Interviewer: How does a small helical binder grip a site where proline-rich loops and nonpolar strand residues lie among acidic side chains? It has to cover oily surface without stranding charges away from water. The target is an allene oxide cyclase barrel-like domain-containing protein from Actinomycetes, possibly just one domain of it.

Target sequence: MRRQTLLLRFEPRATPPTDDPPTFDVTSGPGTVTLLEGDEDGVPTSARYASHVTMTGEDTFEETGEITFDGGSFTLSTPIPGVMQEFPESGMVLGAVTWRVQGSGRFSGASGLVSSNFAFQTDGSGAIEEQVARIVLP

Starting binder, 71 residues: MKELLEEVKKSKEEMKKFLEENDDDDEIEKKKRKLRDRVIKLAKKYAGEPLSQSDAYKIIKFFRFLSLARR

Predicted complex (target, then binder):
Amino acid sequence: MRRQTLLLRFEPRATPPTDDPPTFDVTSGPGTVTLLEGDEDGVPTSARYASHVTMTGEDTFEETGEITFDGGSFTLSTPIPGVMQEFPESGMVLGAVTWRVQGSGRFSGASGLVSSNFAFQTDGSGAIEEQVARIVLP
Amino acid sequence: MKELLEEVKKSKEEMKKFLEENDDDDEIEKKKRKLRDRVIKLAKKYAGEPLSQSDAYKIIKFFRFLSLARR
């Protein structure tokens, strides 16, 4: 078994929420991929993702989707709800979510967990999403 | 997209004013449904257009505001 720890960096965009409770799609990419630790073989340099989000409570959400690389992908889902919360005095929304992932194509047989942290200014002046992926490969 | 974001802002203000002037639960629920449906219709019109997470969050907060709104 091989392992890789990857840092992924994205700047996501959403679609207008259309339901009650709100649901929407998120897309991001291309984003950067950096190996932090582990096997250097087969590490991609870029990625994109697309997902579908459903708000499940005041500050919680579920998410499914896919991270795509050249020649392979990970499907993703939330084993526990993600959270995002406004901090009004700072003008920020901060969030965190865990994705369980399974690989396909060049990543067939790979699995792992991804921890995503994201933040955006409520006035629209900036956004960032950073993910640490811990992947086990055959 | 600017039209959607302006409608969200306008509808929130309209609901706040309605709540100051009305205390009939049935009329309040009718108003909530009307404003919600107006915003959803515009959101569907622009469903193919991406927007920032900040702007999406404003729409999410609007729906939460309506669900909690009462005299």
């Amino acid at each position: 078994m091989r392992r890789q720890t990857l840092l992924l960096r994205f700047e996501p965009r959403a679609t207008p929420p259309t339901d009650d409770p709100p649901t929407f799609d998120v897309t991001s990419g291309p984003g950067t991929v950096t190996l932090l630790e582990g096997d250097e073989d087969g590490v991609p340099t870029s990625a994109r993702y697309a997902s579908h989000v459903t708000m499940t409570g005041e500050d919680t959400f579920e998410e499914t989707g896919e991270i795509t690389f050249d020649g392979g992908s990970f499907t993703l889902s939330t084993p526990i709800p993600g959270v995002m919360q406004e901090f009004p005095e700072s003008g920020m929304v901060l969030g965190a979510v865990t994705w369980r992932v399974q690989g396909s194509g060049r990543f067939s047989g790979a699995s792992g967990l991804v921890s995503s942290n994201f933040a955006f200014q409520t006035d629209g002046s900036g956004a960032i999403e950073e993910q640490v992926a811990r992947i086990v490969l055959p | 997209m600017k039209e959607l974001l302006e409608e969200v802002k306008k509808s929130k203000e309209e609901m706040k004013k309605f709540l100051e002037e009305n205390d009939d639960d049935d009329e309040i629920e009718k108003k909530k449904r009307k404003l919600r449906d107006r915003v959803i219709k515009l959101a569907k019109k622009y469903a193919g257009e991406p927007l920032s997470q900040s702007d999406a969050y404003k729409i999410i907060k609007f729906f939460r505001f309506l669900s909690l709104a009462r005299r």

Designer: The binder starts with its third helix and the loop before it making most of the contacts. All structures here are computed, and each change in binding reflects a prediction model's judgment of the interface rather than a measurement. Each step edits the best design so far, the template.

Interviewer: What does I40M do in helix 2?

Designer: Computed binding stays about level. Ile40 has no steady target contact, while Met40 reaches the target's Thr18 and Asp19. Touching these polar loop residues apparently adds little, and the edit is not kept.

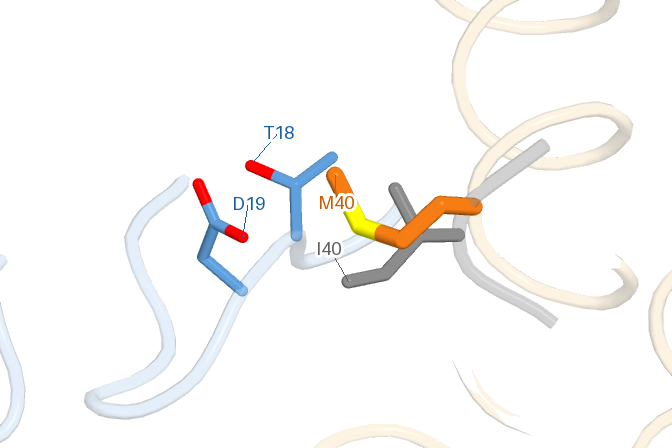
I40M beside target Thr18 and Asp19, with the old side chain gray, the new one orange and target residues blue. These views use one predicted model apiece and draw its polar contacts as dashes; the text counts only contacts that most of the models share.

Interviewer: And A43M with I60E?

Designer: Predicted affinity is far lower, so both are dropped. The binder's Ala43 only grazes the target, but its Ile60 rests against target Pro17, Pro22, Phe24 and Met55. The variant cannot be placed with confidence. Burying a carboxylate in that nonpolar patch is a likely cost, though Met43 may contribute.

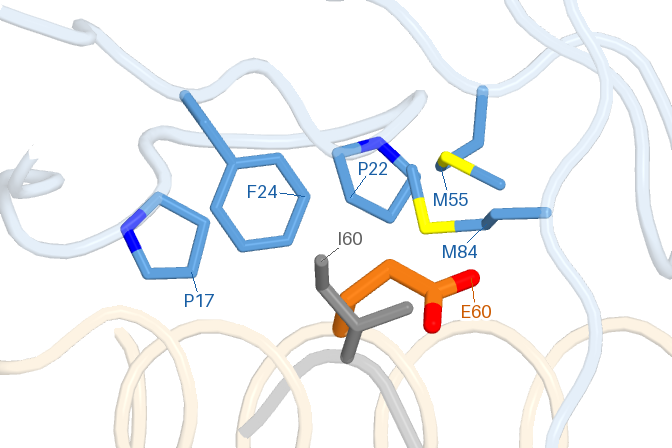
I60E with target Pro17, Pro22, Phe24, Met55 and Met84.

Interviewer: What about the charge reversal K61E?

Designer: The design is about as likely to bind, by the model. Lys61 brushes the target's Glu86, whereas Glu61 has no steady partner. The binder takes a different pose with no evident benefit, and lysine stays.

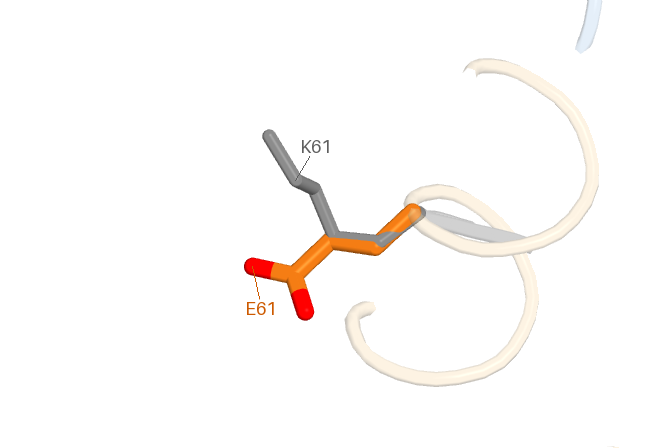
K61E, with the old binder laid onto the new pose and no target residue close enough to draw.

Interviewer: How do I40Y and K58Q fare together?

Designer: Computed binding goes down. Tyr40 gains contact with target Thr18, and binder position 58 still only skims target Thr122. Elsewhere, the binder's Arg64 loses its salt bridge to target Glu58, and its Leu51 leaves target Thr15. Those losses may outweigh the gain, and neither edit is kept.

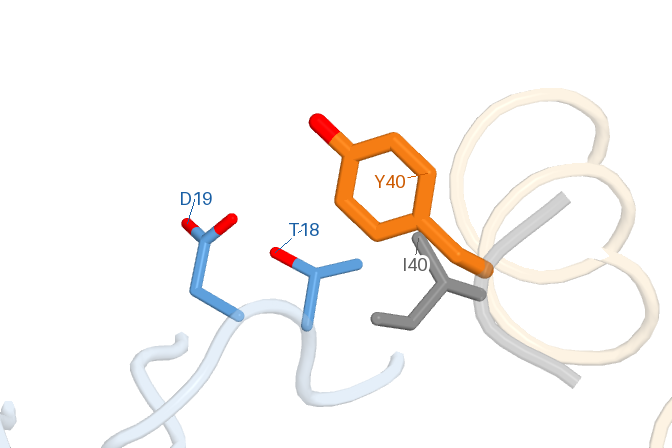
I40Y near target Thr18 and Asp19.

Interviewer: Suppose the edits are R36D and L51W.

Designer: Predicted affinity is lower, and no reliable pose emerges. In the template, which stands, Arg36 lies against target Asp20, while Leu51 hydrogen-bonds through its backbone to target Arg13 and Ala14. Aspartate could repel Asp20, or tryptophan could crowd the loop; this step cannot separate them.

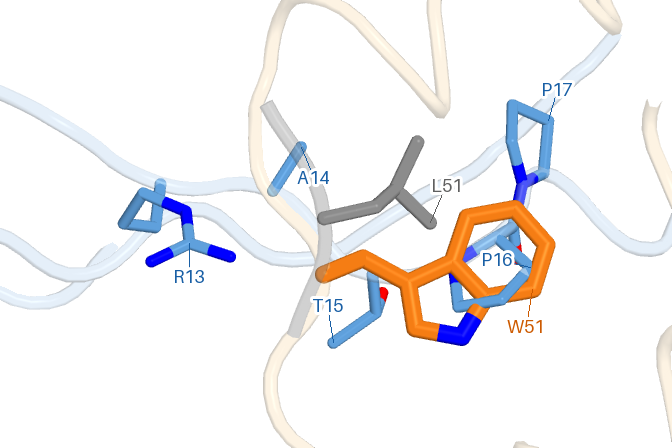
L51W laid onto the earlier pose, beside target Arg13 through Pro17.

Interviewer: What happens with Q53M, in helix 3?

Designer: Computed binding goes up, and Met53 enters the template. Gln53 touches the target's Pro12 and Phe120; methionine keeps both and adds its Arg13 and Ala127. A flexible nonpolar chain probably suits those rings better than an amide that needs hydrogen-bond partners. The binder's Ser54 also gains a hydrogen bond to the backbone of target Gly124.

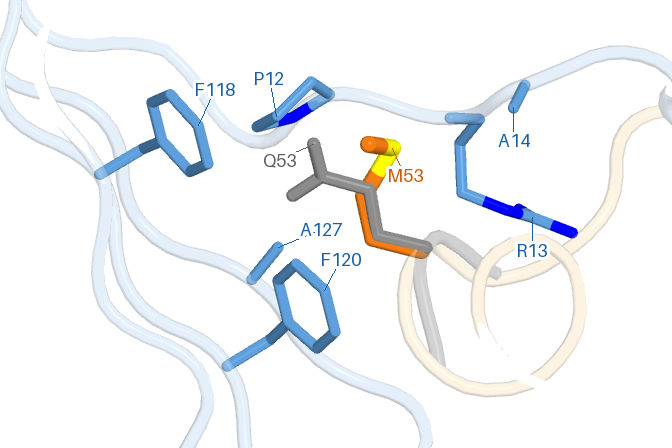
Q53M among target Pro12, Arg13, Phe120 and Ala127.

Interviewer: From there, M53I with Y57M?

Designer: That variant is much less likely to bind, by the model, and is set aside. Tyr57 spans the target's Met84, Glu86, Val93 and Phe120, of which Met57 reaches only Met84. Ile53 trades target Pro12 and Ala127 for Ala14 and Val26. Losing the broad ring looks costly, but both edits could matter.

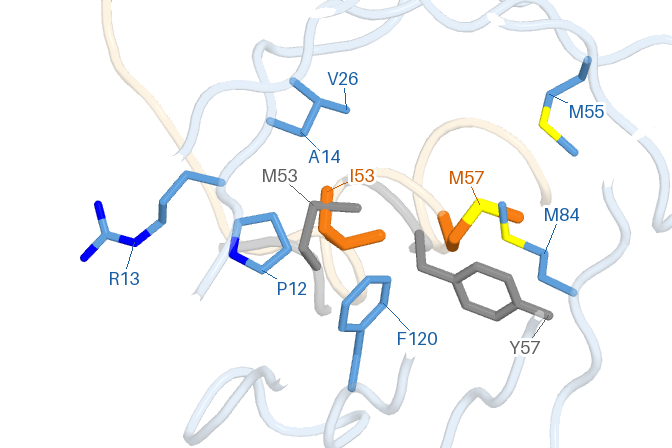
M53I and Y57M with target Pro12, Arg13, Val26, Met84 and Phe120.

Interviewer: And E49Q with I60Y?

Designer: Computed binding falls sharply, so neither stays. Binder position 49 remains at the fringe. Tyr60 hydrogen-bonds to the backbone of target Glu58 but gives up isoleucine's contact with target Pro17, and the binder's loop loses its backbone bonds to target Arg13. The larger ring may force the helix to sit differently.

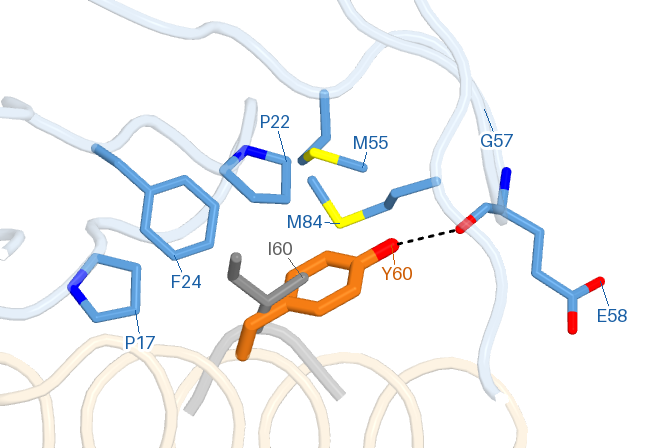
I60Y with target Pro17, Pro22, Phe24, Met55 and Glu58.

Interviewer: What comes of L51F plus F63I?

Designer: Much lower predicted affinity, leaving the template unchanged. Phe51 keeps leucine's contacts with target Ala14 and Pro16 but loses the bond to Arg13. At binder position 63, isoleucine keeps target Pro22 and exchanges Thr18 for Asp20. The pose shifts, and the binder's Met1 leaves target Pro16, suggesting that one or both new shapes fit poorly.

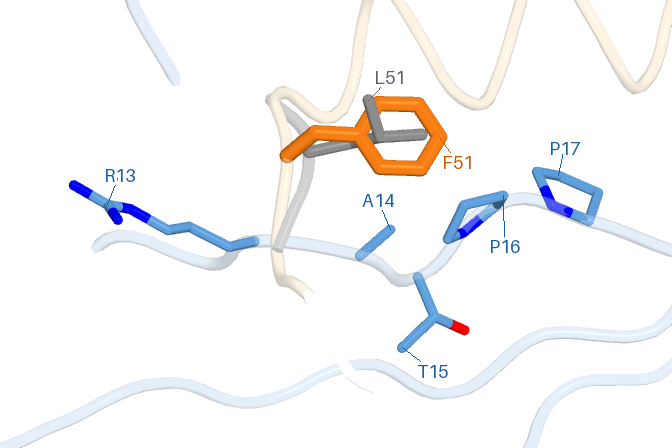
L51F alongside target Arg13 through Pro17.

Interviewer: What about F63D alone?

Designer: Computed binding goes down steeply. Phe63 lies against the target's Thr18 and Pro22, whereas Asp63 meets its Asn117 in a different pose. A small charged group probably cannot replace a ring against proline, especially beside an acidic loop. Phenylalanine stays.

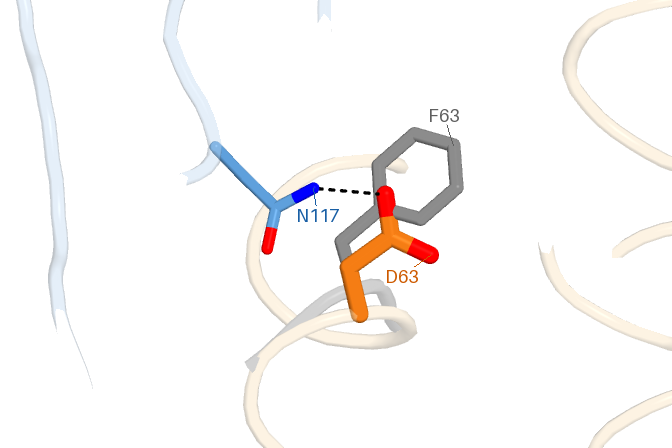
F63D and target Asn117, with the old binder laid onto the new pose.

Interviewer: And Y57G?

Designer: By the model, the binder is far less likely to bind. Glycine retains none of tyrosine's contacts with target Met84, Glu86, Val93 and Phe120. This isolates the value of Tyr57, which is kept, although glycine may weaken the helix as well as uncover the patch.

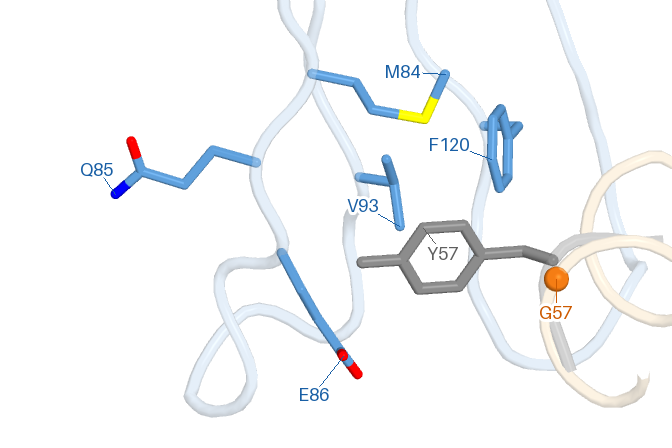
Y57G facing target Met84, Glu86, Val93 and Phe120.

Interviewer: How does K61Y turn out?

Designer: Predicted affinity is lower, and the edit is dropped. Neither side chain holds a steady target contact here, yet the pose shifts and the binder's Pro50 and Leu51 lose their backbone bonds to target Arg13. The local contacts don't explain why.

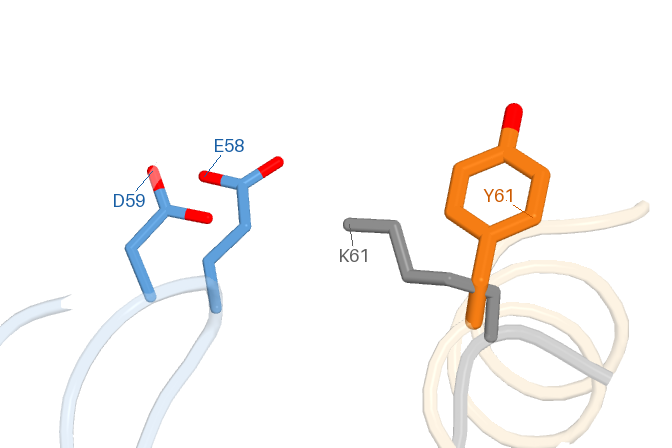
K61Y near target Glu58 and Asp59.

Interviewer: What about two arginines, E49R and S54R?

Designer: Computed binding goes down, so the template stands. Arg49, like glutamate, only grazes the target. Arg54 touches target Thr122 and Gly124 but lacks serine's hydrogen bond, and the binder loop's bonds to target Arg13 disappear again. Arginine may be too bulky at 54, though that edit isn't isolated.

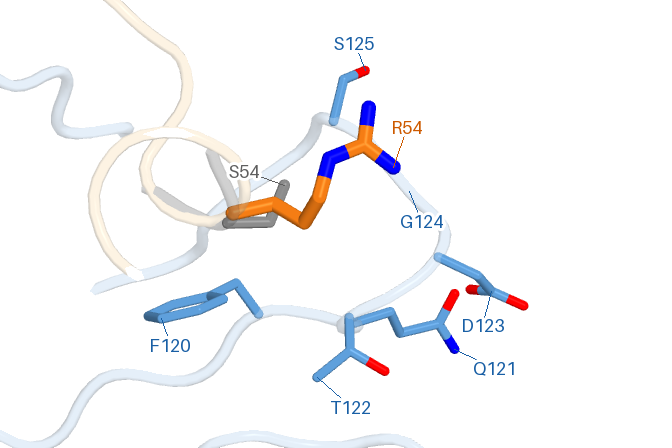
S54R beside target Phe120 through Ser125.

Interviewer: And P50W with S52N?

Designer: Predicted affinity is far lower, and both are discarded. The binder's Pro50 rests on target Arg13 and bonds to it through the backbone, while its Ser52 makes only a glancing contact. The variant has no trustworthy pose, so disruption of this loop is only a guess.

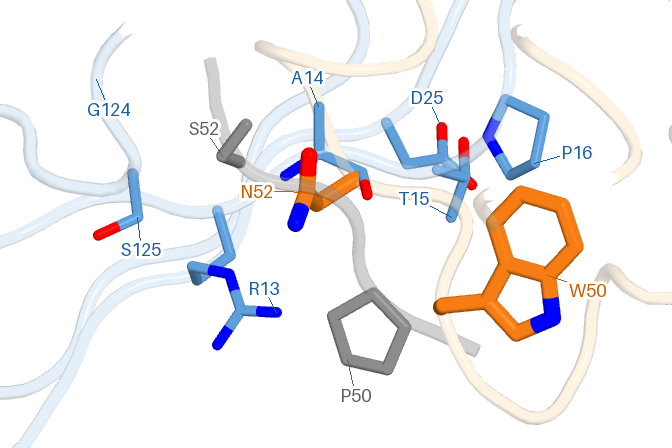
P50W and S52N laid onto the earlier pose, with target Arg13 through Pro16, Asp25, Gly124 and Ser125.

Interviewer: Take A43Y with I60F.

Designer: Computed binding drops a long way, and neither is kept. Phe60 touches the same target residues as isoleucine. Tyr43 settles on target Pro16, which alanine only brushes, while the binder's Met1 and Leu4 lose that proline. Either ring might push its neighbors aside; keeping the same partners need not mean fitting as well.

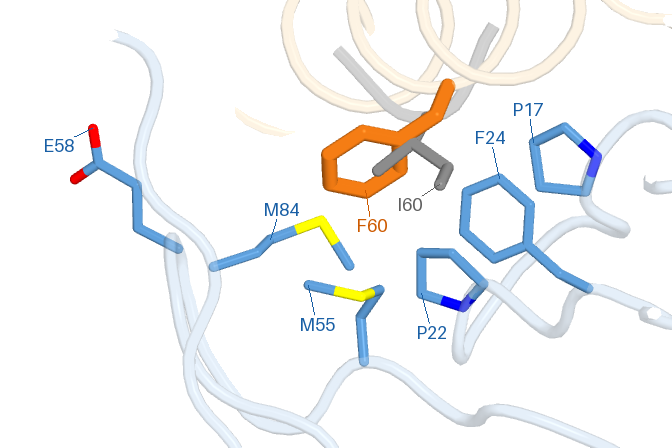
I60F with target Pro17, Pro22, Phe24 and Met55.

Interviewer: What does L51P do?

Designer: It makes binding much less likely, by the model. Pro51 touches the target's Ala14, Thr15 and Pro16, but leucine's backbone hydrogen bonds to target Arg13 and Ala14 are gone. Proline has no amide hydrogen and restricts the backbone, which plausibly spoils that pairing. The edit is rejected.

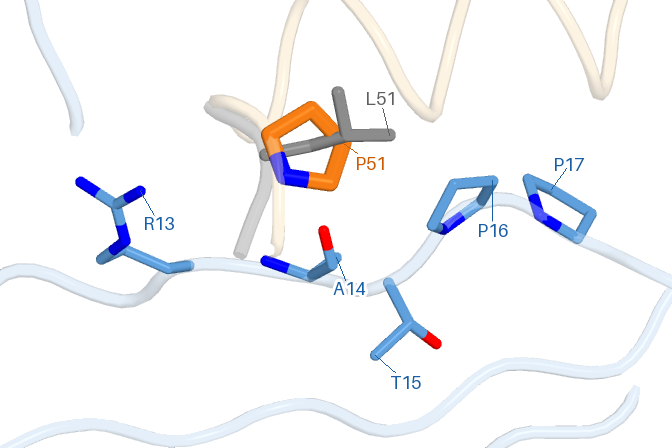
L51P next to target Arg13 through Pro17.

Interviewer: And P50L with S67R?

Designer: Predicted affinity is higher, and both join the template. Where Pro50 contacts target Arg13, Leu50 also covers Ala14 and Thr27, though without proline's backbone bond in this prediction. Ser67 has no steady partner, but Arg67 forms a salt bridge with target Asp20. Broader packing, charge pairing or both could be responsible.

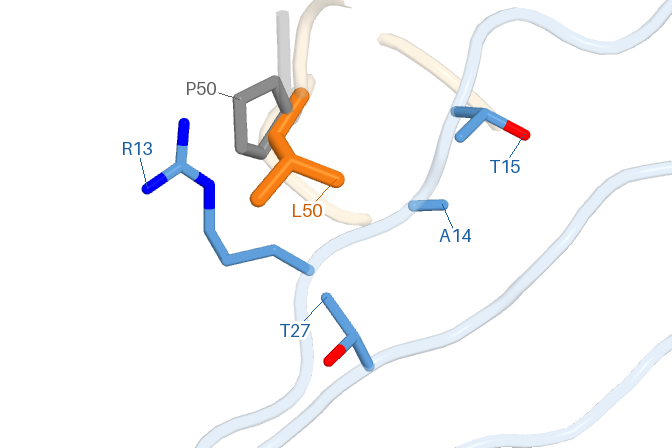
P50L with target Arg13, Ala14, Thr15 and Thr27.

Interviewer: What about I59V?

Designer: Computed binding is essentially unchanged. Both side chains meet target Pro17, so the extra carbon seems to matter little, even though the binder's Ile60 loses touch with target Met55. The template keeps Ile59.

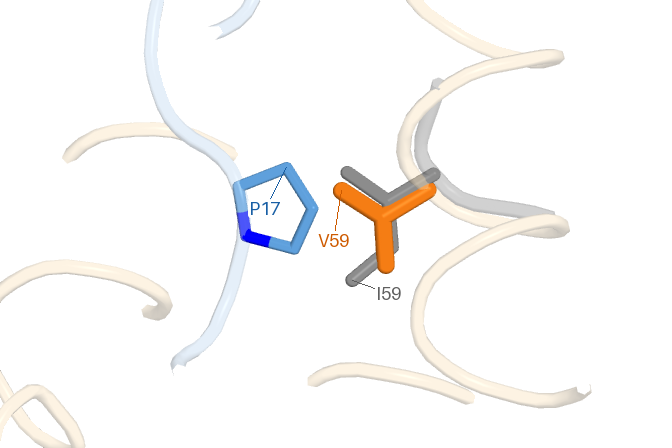
I59V against target Pro17.

Interviewer: How do L51M and I60L fare?

Designer: The design is more likely to bind, by the model, and both are carried forward. Met51 preserves the backbone bond to target Ala14 and the contact with Pro16. Leu60 keeps target Pro17, Phe24 and Met55 and picks up Pro22, which Ile60 misses in this template. The binder's Arg36 also gains a salt bridge to target Asp20 and a hydrogen bond to the Asp19 backbone. Reshaping without much added bulk may seat the binder better, but neither edit can take sole credit.

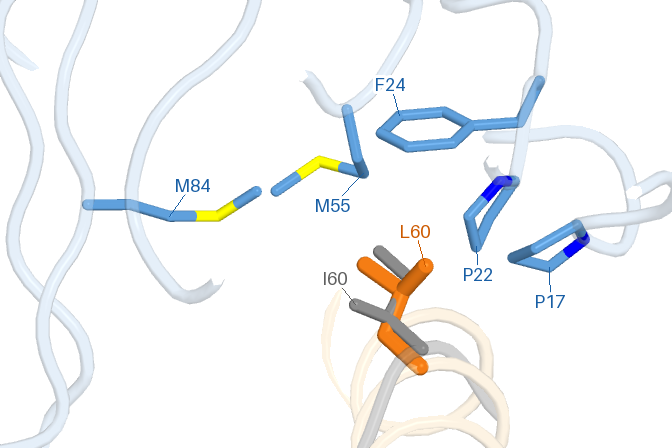
I60L among target Pro17, Pro22, Phe24, Met55 and Met84.

Interviewer: Which design comes out best overall?

Designer: The one carrying P50L, L51M, Q53M, I60L and S67R. Its predicted affinity is far higher than the starting binder's, and its interface is modelled with confidence.

Final sequence: MKELLEEVKKSKEEMKKFLEENDDDDEIEKKKRKLRDRVIKLAKKYAGELMSMSDAYKILKFFRFLRLARR

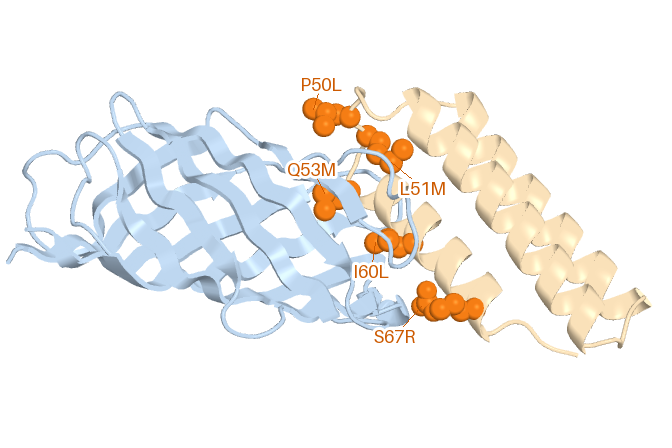
The final complex, with the target pale blue, the binder pale orange and side chains that differ from the start as orange spheres.

Interviewer: So what does this target want from a binder?

Designer: The predictions favor a closely fitted, mostly nonpolar face on helix 3. That means methionine at 53 against target Pro12 and Phe120, tyrosine at 57 across target Met84, Glu86, Val93 and Phe120, a medium aliphatic chain at 60 by target Phe24 and Met55, and phenylalanine at 63 against target Pro22. In the binder's loop, they favor leucine at 50 and a residue such as methionine or leucine at 51 whose backbone pairs with target Ala14.

Around that core, they favor positive charges facing the target's acids. In the final model, binder Arg36 pairs with target Asp20, Lys44 with Asp19, Lys61 with Glu86, and Arg64 and Arg67 with Glu58. Individual pairings are less certain, since Arg67 changes partner between predictions and reversing the charge at 61 makes little difference in the starting design.

The predictions argue against proline at binder position 51, glycine at 57, tyrosine at 61 and aspartate at 63. On the weaker evidence of paired edits, they also disfavor an acid at 60 and aromatic rings at 50, 51 or 60.